# A nanobody at the helical face of ribosomal protein uS15

An arginine projected from a helix of the target, small ribosomal subunit protein uS15, and met two tyrosines and an aspartate of the starting nanobody. Around it lay a mostly helical site of acidic, nonpolar and basic patches. All structures and binding outcomes described here were computed, and none was measured in an assay.

Target sequence: MDQSERSAVIEEYRTHEGDSGSSEVQIALLTARIAELTEHLREHKHDHSSRRGLLKMVGQRRRLLNYLNSEDVNRYREIISKLGLRK

Starting nanobody: EVQLVESGGGVVQPGGSLRLSCAASGFTVKKAIMYWYRQAAGIERELIASINVFGRTKYVDSVKGRFTISRDNSENTMYLQMNSLRAEDTGLYYCAALAQTSVDSPPHDYWGQGTLVTVSS

Folding the sequences together gives this model.
Amino acid sequence: MDQSERSAVIEEYRTHEGDSGSSEVQIALLTARIAELTEHLREHKHDHSSRRGLLKMVGQRRRLLNYLNSEDVNRYREIISKLGLRK
Amino acid sequence: EVQLVESGGGVVQPGGSLRLSCAASGFTVKKAIMYWYRQAAGIERELIASINVFGRTKYVDSVKGRFTISRDNSENTMYLQMNSLRAEDTGLYYCAALAQTSVDSPPHDYWGQGTLVTVSS
């Protein structure tokens, strides 16, 4: 993911002007990275380092989602809907 | 429920054009990596085009300049525009997606049923 792509994700998911680090932004960035790494692994099946990184990112996203859900269920529901994820 | 439904296949003469559609439900096309594959009789299924979540496209050499992958968020549909068709383009065309639908797991592969393209005079 290059810098322009990262900036596009931040802009789409920011909760207010200037937001570059909220739970929503972090979850969205992880979701984009998870997609890229999963595609990489389809072509590089024996890349165990990347597989470990993928599982780590899925866990990181789950923890952020759980945190957001405990803090503000409406924000949680909105980001899940925007990303098309289910519990 | 995730579903991918291809359409637009048919019989066309060499040099002709077709546009294939892949209508998606259960996930957002723009948020997934989308693929077109084709399978000619007696040959292993071949990846021919992809578009990632950022809109970057890739094509196998045999279709570059003739085929264009695209997507339309308002229709939640991916397309394959096929121009200058040749006999060797004959085959069953599949759409596929690498989509994230669960908080608990990595993305999953989803496949359509395929649409037949026949290029013959």
């Amino acid at each position: 993911m290059d810098q322009s792509e990262r900036s596009a994700v931040i802009e789409e998911y920011r909760t207010h002007e200037g937001d570059s680090g909220s739970s929503e932004v972090q979850i969205a960035l992880l979701t984009a990275r998870i997609a890229e790494l999963t595609e990489h692994l389809r072509e590089h099946k024996h890349d165990h380092s990347s597989r470990r990184g993928l599982l780590k990112m899925v866990g990181q996203r789950r923890r952020l989602l759980n945190y957001l859900n405990s803090e503000d269920v409406n924000r949680y529901r909105e980001i899940i809907s925007k990303l098309g994820l289910r519990k | 429920e995730v579903q991918l439904v291809e359409s637009g296949g048919g019989v066309v003469q060499p040099g002709g054009s077709l546009r294939l559609s892949c209508a998606a439900s259960g996930f957002t096309v723009k948020k997934a990596i989308m693929y077109w594959y084709r399978q000619a009789a007696g040959i292993e299924r071949e990846l021919i085009a992809s578009i990632n979540v950022f809109g970057r496209t890739k094509y196998v050499d045999s279709v570059k300049g003739r085929f264009t992958i695209s997507r339309d968020n308002s229709e939640n549909t991916m397309y394959l525009q096929m121009n200058s068709l040749r006999a060797e383009d004959t085959g069953l065309y599949y759409c596929a997606a690498l989509a994230q639908t669960s908080v608990d797991s990595p993305p999953h592969d989803y496949w359509g049923q395929g649409t037949l393209v026949t290029v013959s005079s």

Numbering is sequential along each chain and follows no antibody scheme. The arginine was target Arg42. The binder's CDR1 and CDR2 loops faced several glutamates, while CDR3 reached the target's C-terminal loop. Each trial altered the working design, the best variant up to that point, and substitutions were carried forward only where stated.

## 1. K30R and I33L

In CDR1, Lys30 had no lasting partner, and Ile33 rested on target Ala35 and Glu39. The double substitution was flagged as probably far tighter in predicted binding than the start, and it became the working design.

Binder Arg30 formed a salt bridge with target Glu12, taking over from binder Lys31. Leu33 lay against target Thr38 and Glu39, and binder Asn52 gained a hydrogen bond to that glutamate. Arginine's reach or leucine's shape may have helped, but their effects were not separated.

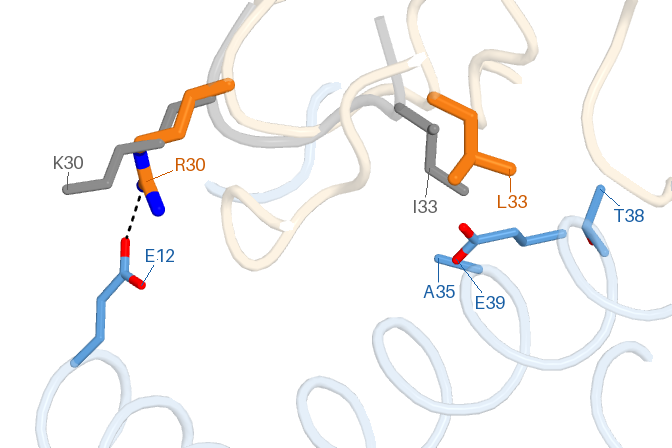
K30R and I33L, with old side chains in gray, new ones in orange, and target Glu12, Ala35, Thr38 and Glu39 in blue. Only one of the repeated predictions is pictured each time, with dashes for its possible hydrogen bonds; the description keeps to bonds found in a majority of the models.

## 2. K58Y and Q100S

Lys58 in CDR2 paired with target Glu43. Gln100 in CDR3 touched target Ile34 and hydrogen-bonded to Arg61 and the Thr31 backbone. Upon these substitutions, the complex was predicted to form far less readily.

Tyr58 found no stable partner, and Ser100 only grazed the target. Either the missing charge or the shortened reach could have been responsible.

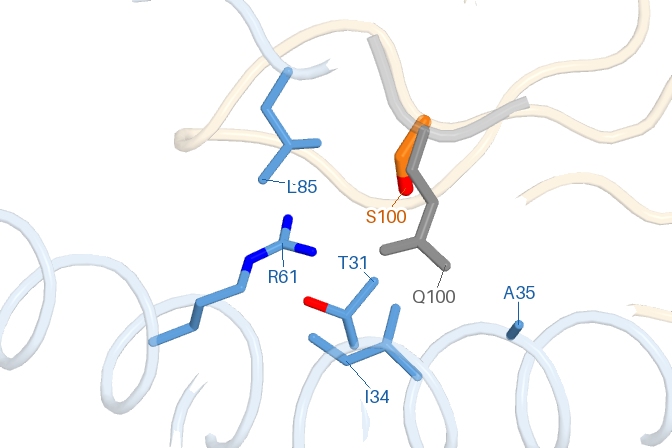
Q100S beside target Thr31, Ile34 and Arg61.

## 3. L33Y

Binder Leu33 lay against target Thr38 and Glu39. The computed outcome for tyrosine, compared with the working design, was a loss.

Tyr33 touched target Ala35 and Glu39, and binder Asn52 lost its hold on the latter. The larger ring probably disturbed its neighbours.

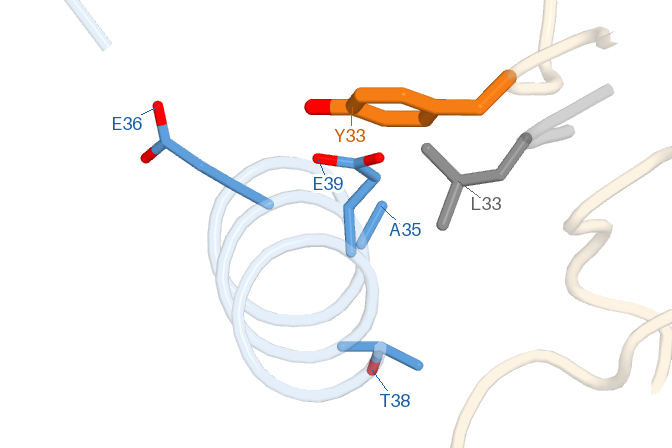
L33Y beside target Ala35, Thr38 and Glu39.

## 4. S105V

Ser105 in CDR3 only brushed target Val58 and Arg61. With valine, predicted binding went down sharply.

Val105 remained just as peripheral, so its own contacts did not explain the result. A β-branched residue may have strained the loop.

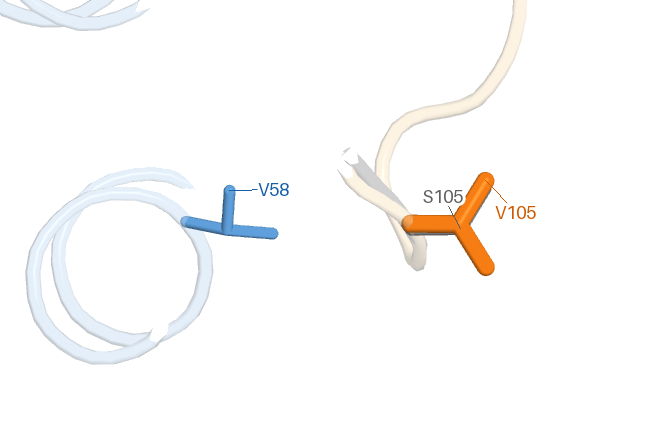
S105V near target Val58.

## 5. R30K and T101A

Binder Arg30 paired with target Glu12, and Thr101 in CDR3 shared a backbone hydrogen bond with target Arg86. Relative to the working design, the variant was predicted to bind far worse.

Ala101 kept the backbone bond, whereas Lys30 scarcely reached the glutamate. This suggested a role for the arginine, although a cost from alanine could not be excluded.

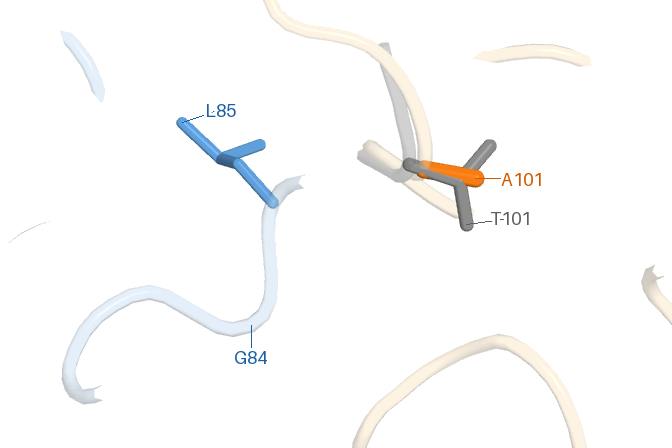
T101A beside target Gly84 and Leu85.

## 6. P107W

Pro107 in CDR3 sat on target Ile34 and Thr38. The tryptophan variant was probably indistinguishable from the working design in predicted binding.

Trp107 kept both contacts and added target Ala35, but binder Gln100 lost its bond to target Thr31. Gains and losses across the interface apparently cancelled.

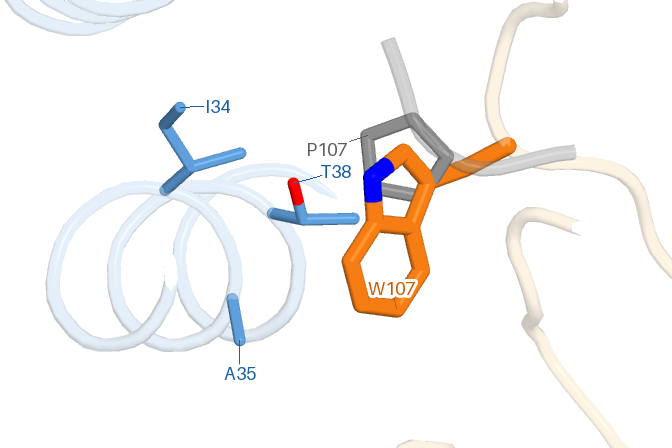
P107W against target Ile34, Ala35 and Thr38.

## 7. F54D

Phe54 in CDR2 leaned on target Met1 and Glu5. With aspartate there, the modelled complex formed less readily.

Asp54 placed a negative charge near target Glu5, and binder Arg56 lost its salt bridges to target Asp2 and Glu5. Repulsion probably compounded the loss of aromatic packing.

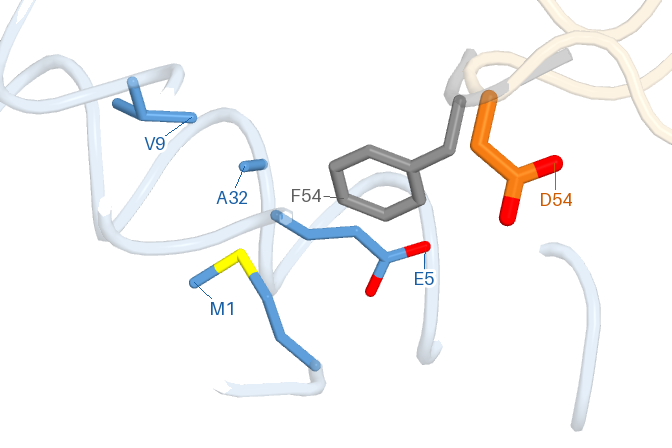
F54D near target Met1, Glu5, Val9 and Ala32.

## 8. R30Q and T101Y

Binder Arg30 held target Glu12, while binder Thr101 bonded to the target backbone at Arg86. Against the working design, the predicted outcome was a large loss.

Tyr101 kept the backbone bond and added contacts with the same arginine, but Gln30 had no steady partner. The broken salt bridge was the likelier cause, though it was not tested alone.

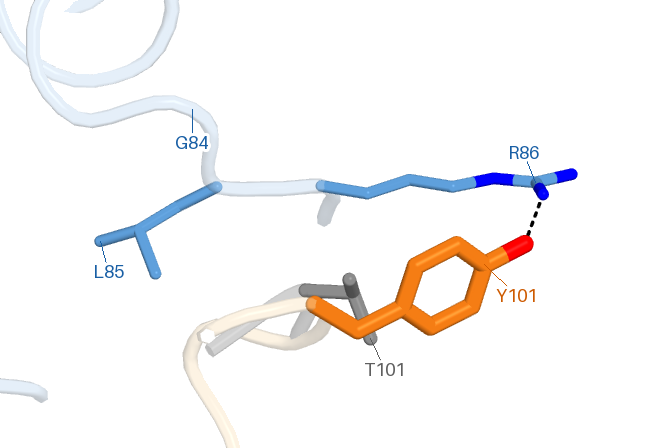
T101Y beside target Gly84, Leu85 and Arg86.

## 9. D104G

Asp104 in CDR3 made only glancing contact with target Val58, Arg62 and Lys87. With glycine, computed binding went down.

Gly104 also stayed at the margin. Added loop flexibility, or the removal of a negative charge near basic residues, may have accounted for the decline.

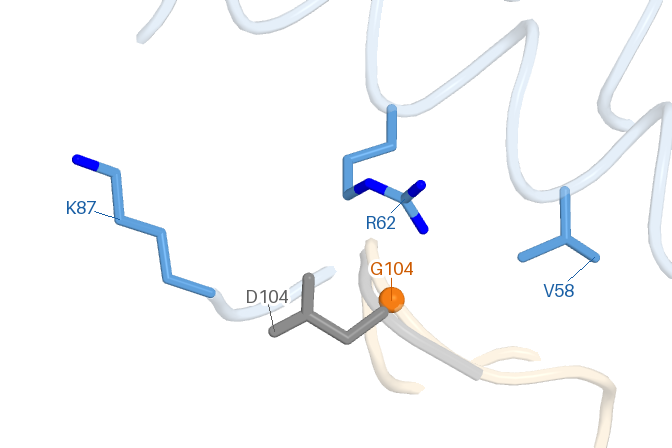
D104G near target Val58, Arg62 and Lys87.

## 10. Q100F

Binder Gln100 linked the target's Thr31 backbone and Arg61 while touching Ile34. Relative to the working design, the phenylalanine variant was expected to bind far worse.

The ring contacted all of these, plus target Ala35 and Leu85, but made neither hydrogen bond. Broader packing seemed a poor replacement for the amide.

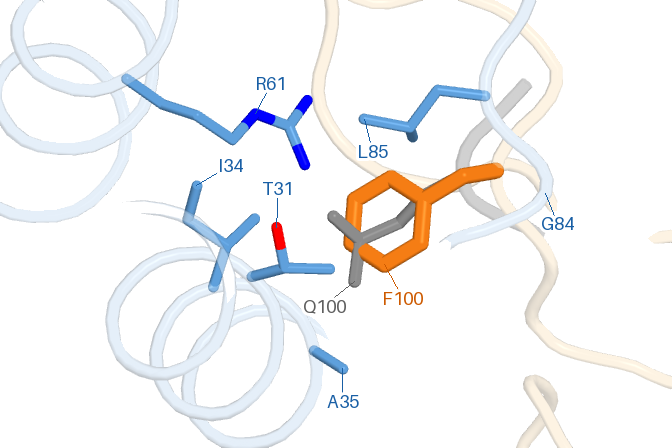
Q100F among target Thr31, Ile34, Ala35, Arg61 and Leu85.

## 11. T101W

Binder Thr101 was joined to target Arg86, backbone to backbone. The prediction flagged the tryptophan variant as probably far looser than the working design.

Trp101 settled against target Ala35 and Leu85, and the backbone bond disappeared, as did polar links from CDR2 to target Glu39 and Glu43. Accommodating the indole may have pulled the loop out of alignment.

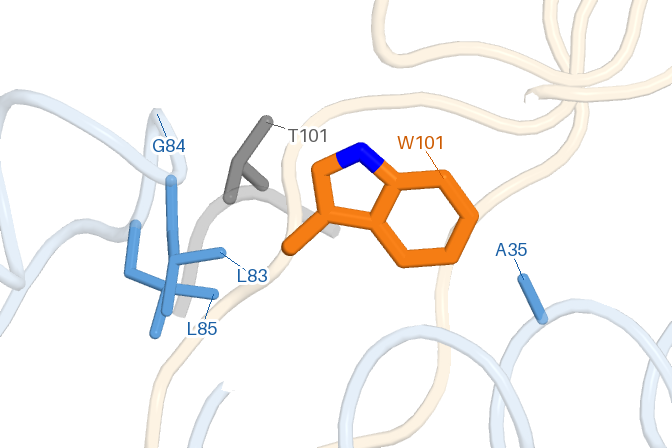
T101W near target Ala35, Gly84 and Leu85.

## 12. K31I and Q100L

Lys31 in CDR1 hydrogen-bonded to target Tyr13 and the Lys82 backbone, and binder Gln100 to target Thr31 and Arg61. Upon their replacement, the complex was predicted to form much less readily.

Both new side chains touched target Thr31, and Ile31 also reached target Leu83, but all those hydrogen bonds were gone. Given trial 10, losing the glutamine could have sufficed.

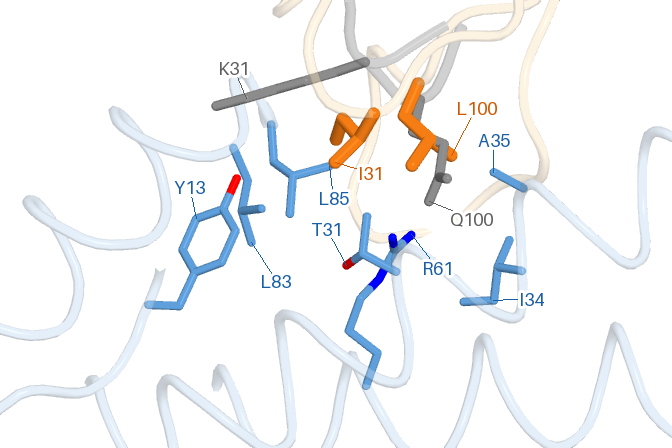
K31I and Q100L with target Tyr13, Thr31, Arg61 and Leu83.

## 13. F54M and S102E

Binder Phe54 covered target Met1 and Glu5, while Ser102 in CDR3 skimmed target Arg61, Leu85 and Arg86. The modelled outcome, set against the working design, was a loss.

Met54 retained only target Glu5, and Glu102 formed no salt bridge despite the nearby arginines. Reduced packing was a plausible cause, but neither substitution was isolated.

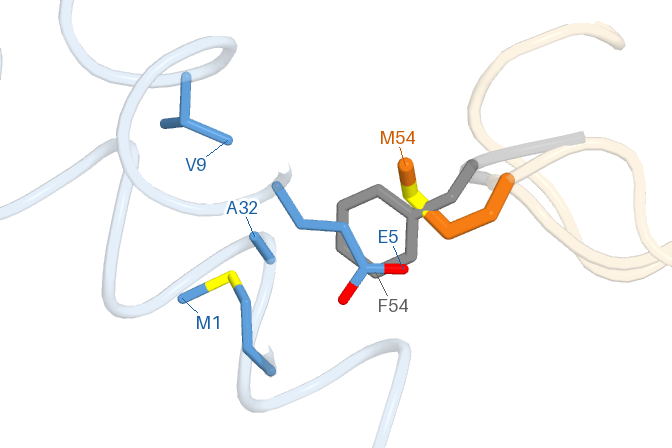
F54M near target Met1 and Glu5.

## 14. Q100E

Binder Gln100 made hydrogen bonds to target Arg61 and the Thr31 backbone. With the similarly shaped glutamate, predicted binding fell steeply.

Glu100 gained a salt bridge to target Arg61 and touched Leu85, but gave up Thr31 and Ile34. A carboxylate cannot donate a hydrogen bond to a backbone carbonyl, and the absence of that bond from every replacement so far suggested that it mattered.

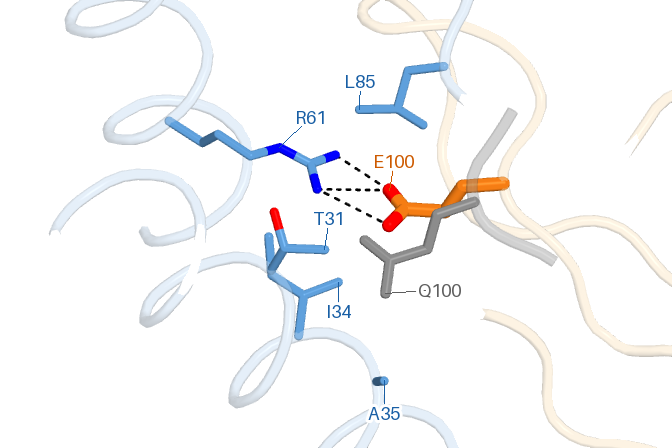
Q100E among target Thr31, Ile34, Arg61 and Leu85.

## 15. L98I

Leu98 in CDR3 rested on target Thr38 and Arg42. Relative to the working design, the isoleucine variant was predicted to bind better, and L98I was carried forward.

Ile98 touched only target Thr38, so the contacts offered no clear explanation. Its β-branch may have steadied the base of the loop.

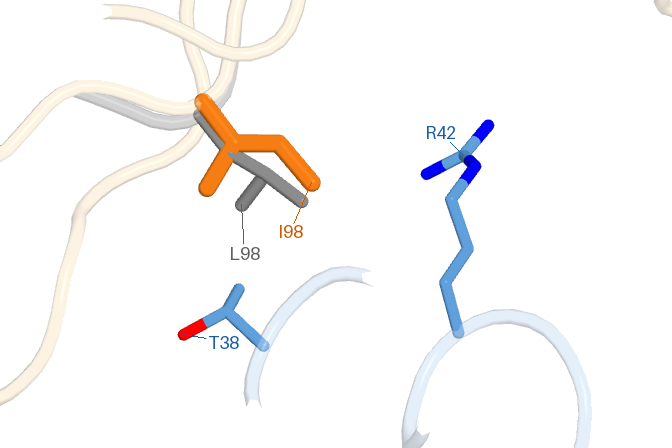
L98I beside target Thr38 and Arg42.

## 16. K31W

Binder Lys31 bonded to target Tyr13 and the Lys82 backbone. The tryptophan variant registered as probably tighter in computed binding, and K31W joined the working design.

Trp31 kept a hydrogen bond to target Tyr13 while nestling against that residue, Val9, Thr31 and Ala32. The indole probably suited this patch because it combines a broad nonpolar face with a hydrogen-bond donor.

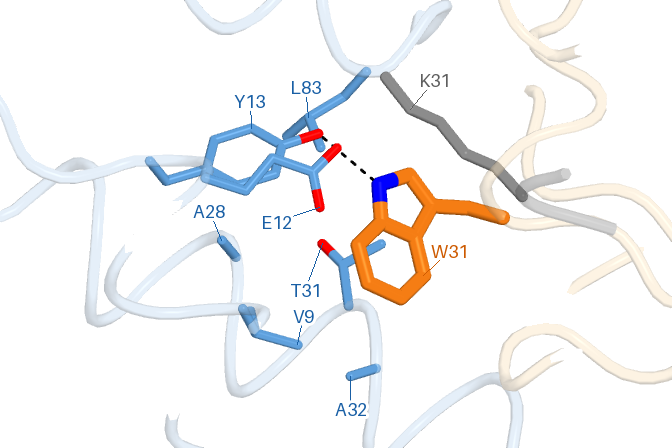
K31W among target Val9, Tyr13, Thr31 and Ala32.

## 17. Q100F

In the updated working design, binder Gln100 still engaged target Thr31, Ile34 and Arg61. Upon substitution with phenylalanine, the modelled complex formed less readily.

Phe100 lay on target Thr31, Ile34 and Ala35 without hydrogen bonds. The penalty was milder than in trial 10, but again pointed to a preference for the amide.

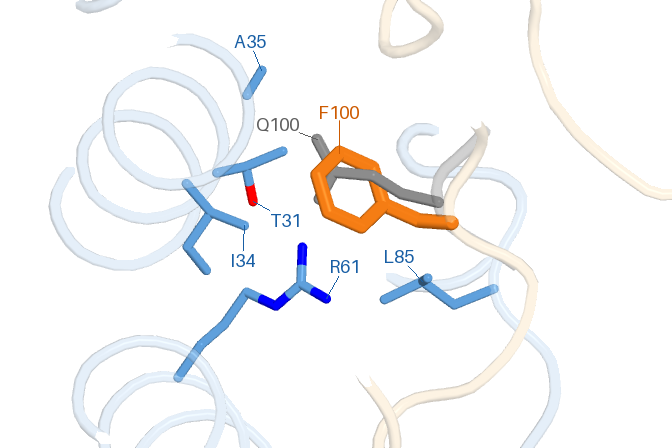
Q100F beside target Thr31, Ile34, Ala35 and Arg61.

## 18. T101F

Binder Thr101 held target Arg86 through the main chain. Compared with the working design, the predicted outcome for phenylalanine was a wash, and threonine stayed.

Phe101 preserved the backbone bond and leaned on the same arginine. The contrast with tryptophan suggested that a ring was tolerable here provided that bond survived.

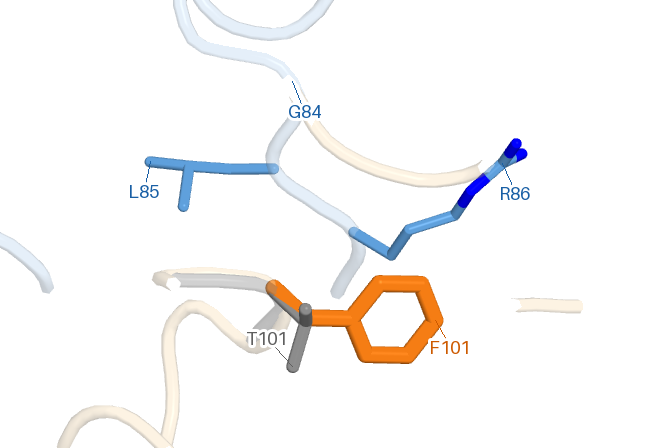
T101F beside target Gly84, Leu85 and Arg86.

## 19. W31N

Binder Trp31 covered target Val9, Tyr13, Thr31 and Ala32. With asparagine, expected binding went down.

Asn31 touched only target Thr31 and made no bond to Tyr13. It was probably too small to span the patch.

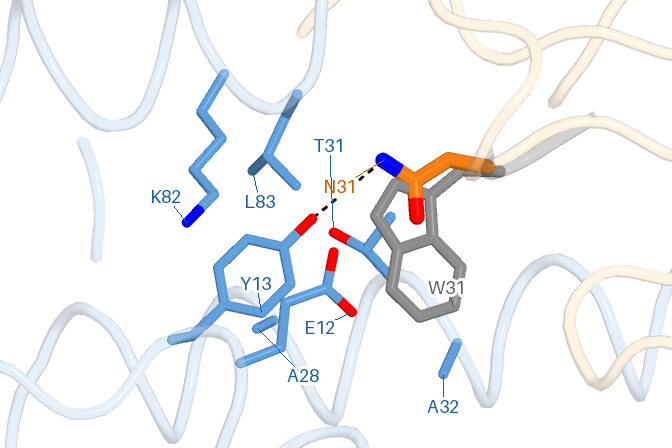
W31N near target Tyr13, Thr31 and Ala32.

## What the target favored

The best design overall was that of trial 16, carrying K30R, K31W, I33L and L98I. It was predicted to bind far better than the start, and its interface was modelled with confidence.

Final sequence: EVQLVESGGGVVQPGGSLRLSCAASGFTVRWALMYWYRQAAGIERELIASINVFGRTKYVDSVKGRFTISRDNSENTMYLQMNSLRAEDTGLYYCAAIAQTSVDSPPHDYWGQGTLVTVSS

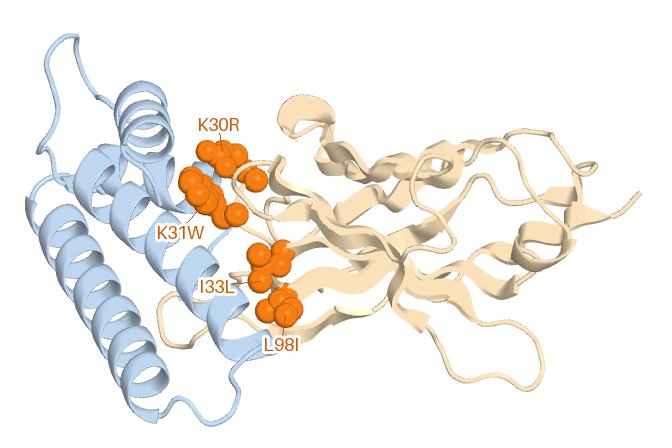
The final complex, with the target in pale blue, the binder in pale orange, and side chains that differ from the start as orange spheres.

In CDR1, the predictions favored arginine at position 30 to reach target Glu12, tryptophan at 31 to cover the patch around target Tyr13, and leucine over tyrosine at 33. In CDR2, they favored phenylalanine at 54, with binder Arg56 and Lys58 answering the target's acidic residues. Binder Tyr35 and Tyr37 held target Arg42 in the final model, though neither was varied.

In CDR3, the predictions favored isoleucine at 98, glutamine at 100 as both hydrogen-bond donor and acceptor, and a loop that let positions 101 and 103 pair with the backbone of target Arg86. They argued against an acid at binder position 54, tryptophan at 101, glycine at 104 and valine at 105, and against trading the hydrogen bonds of Gln100 for wider packing or a salt bridge.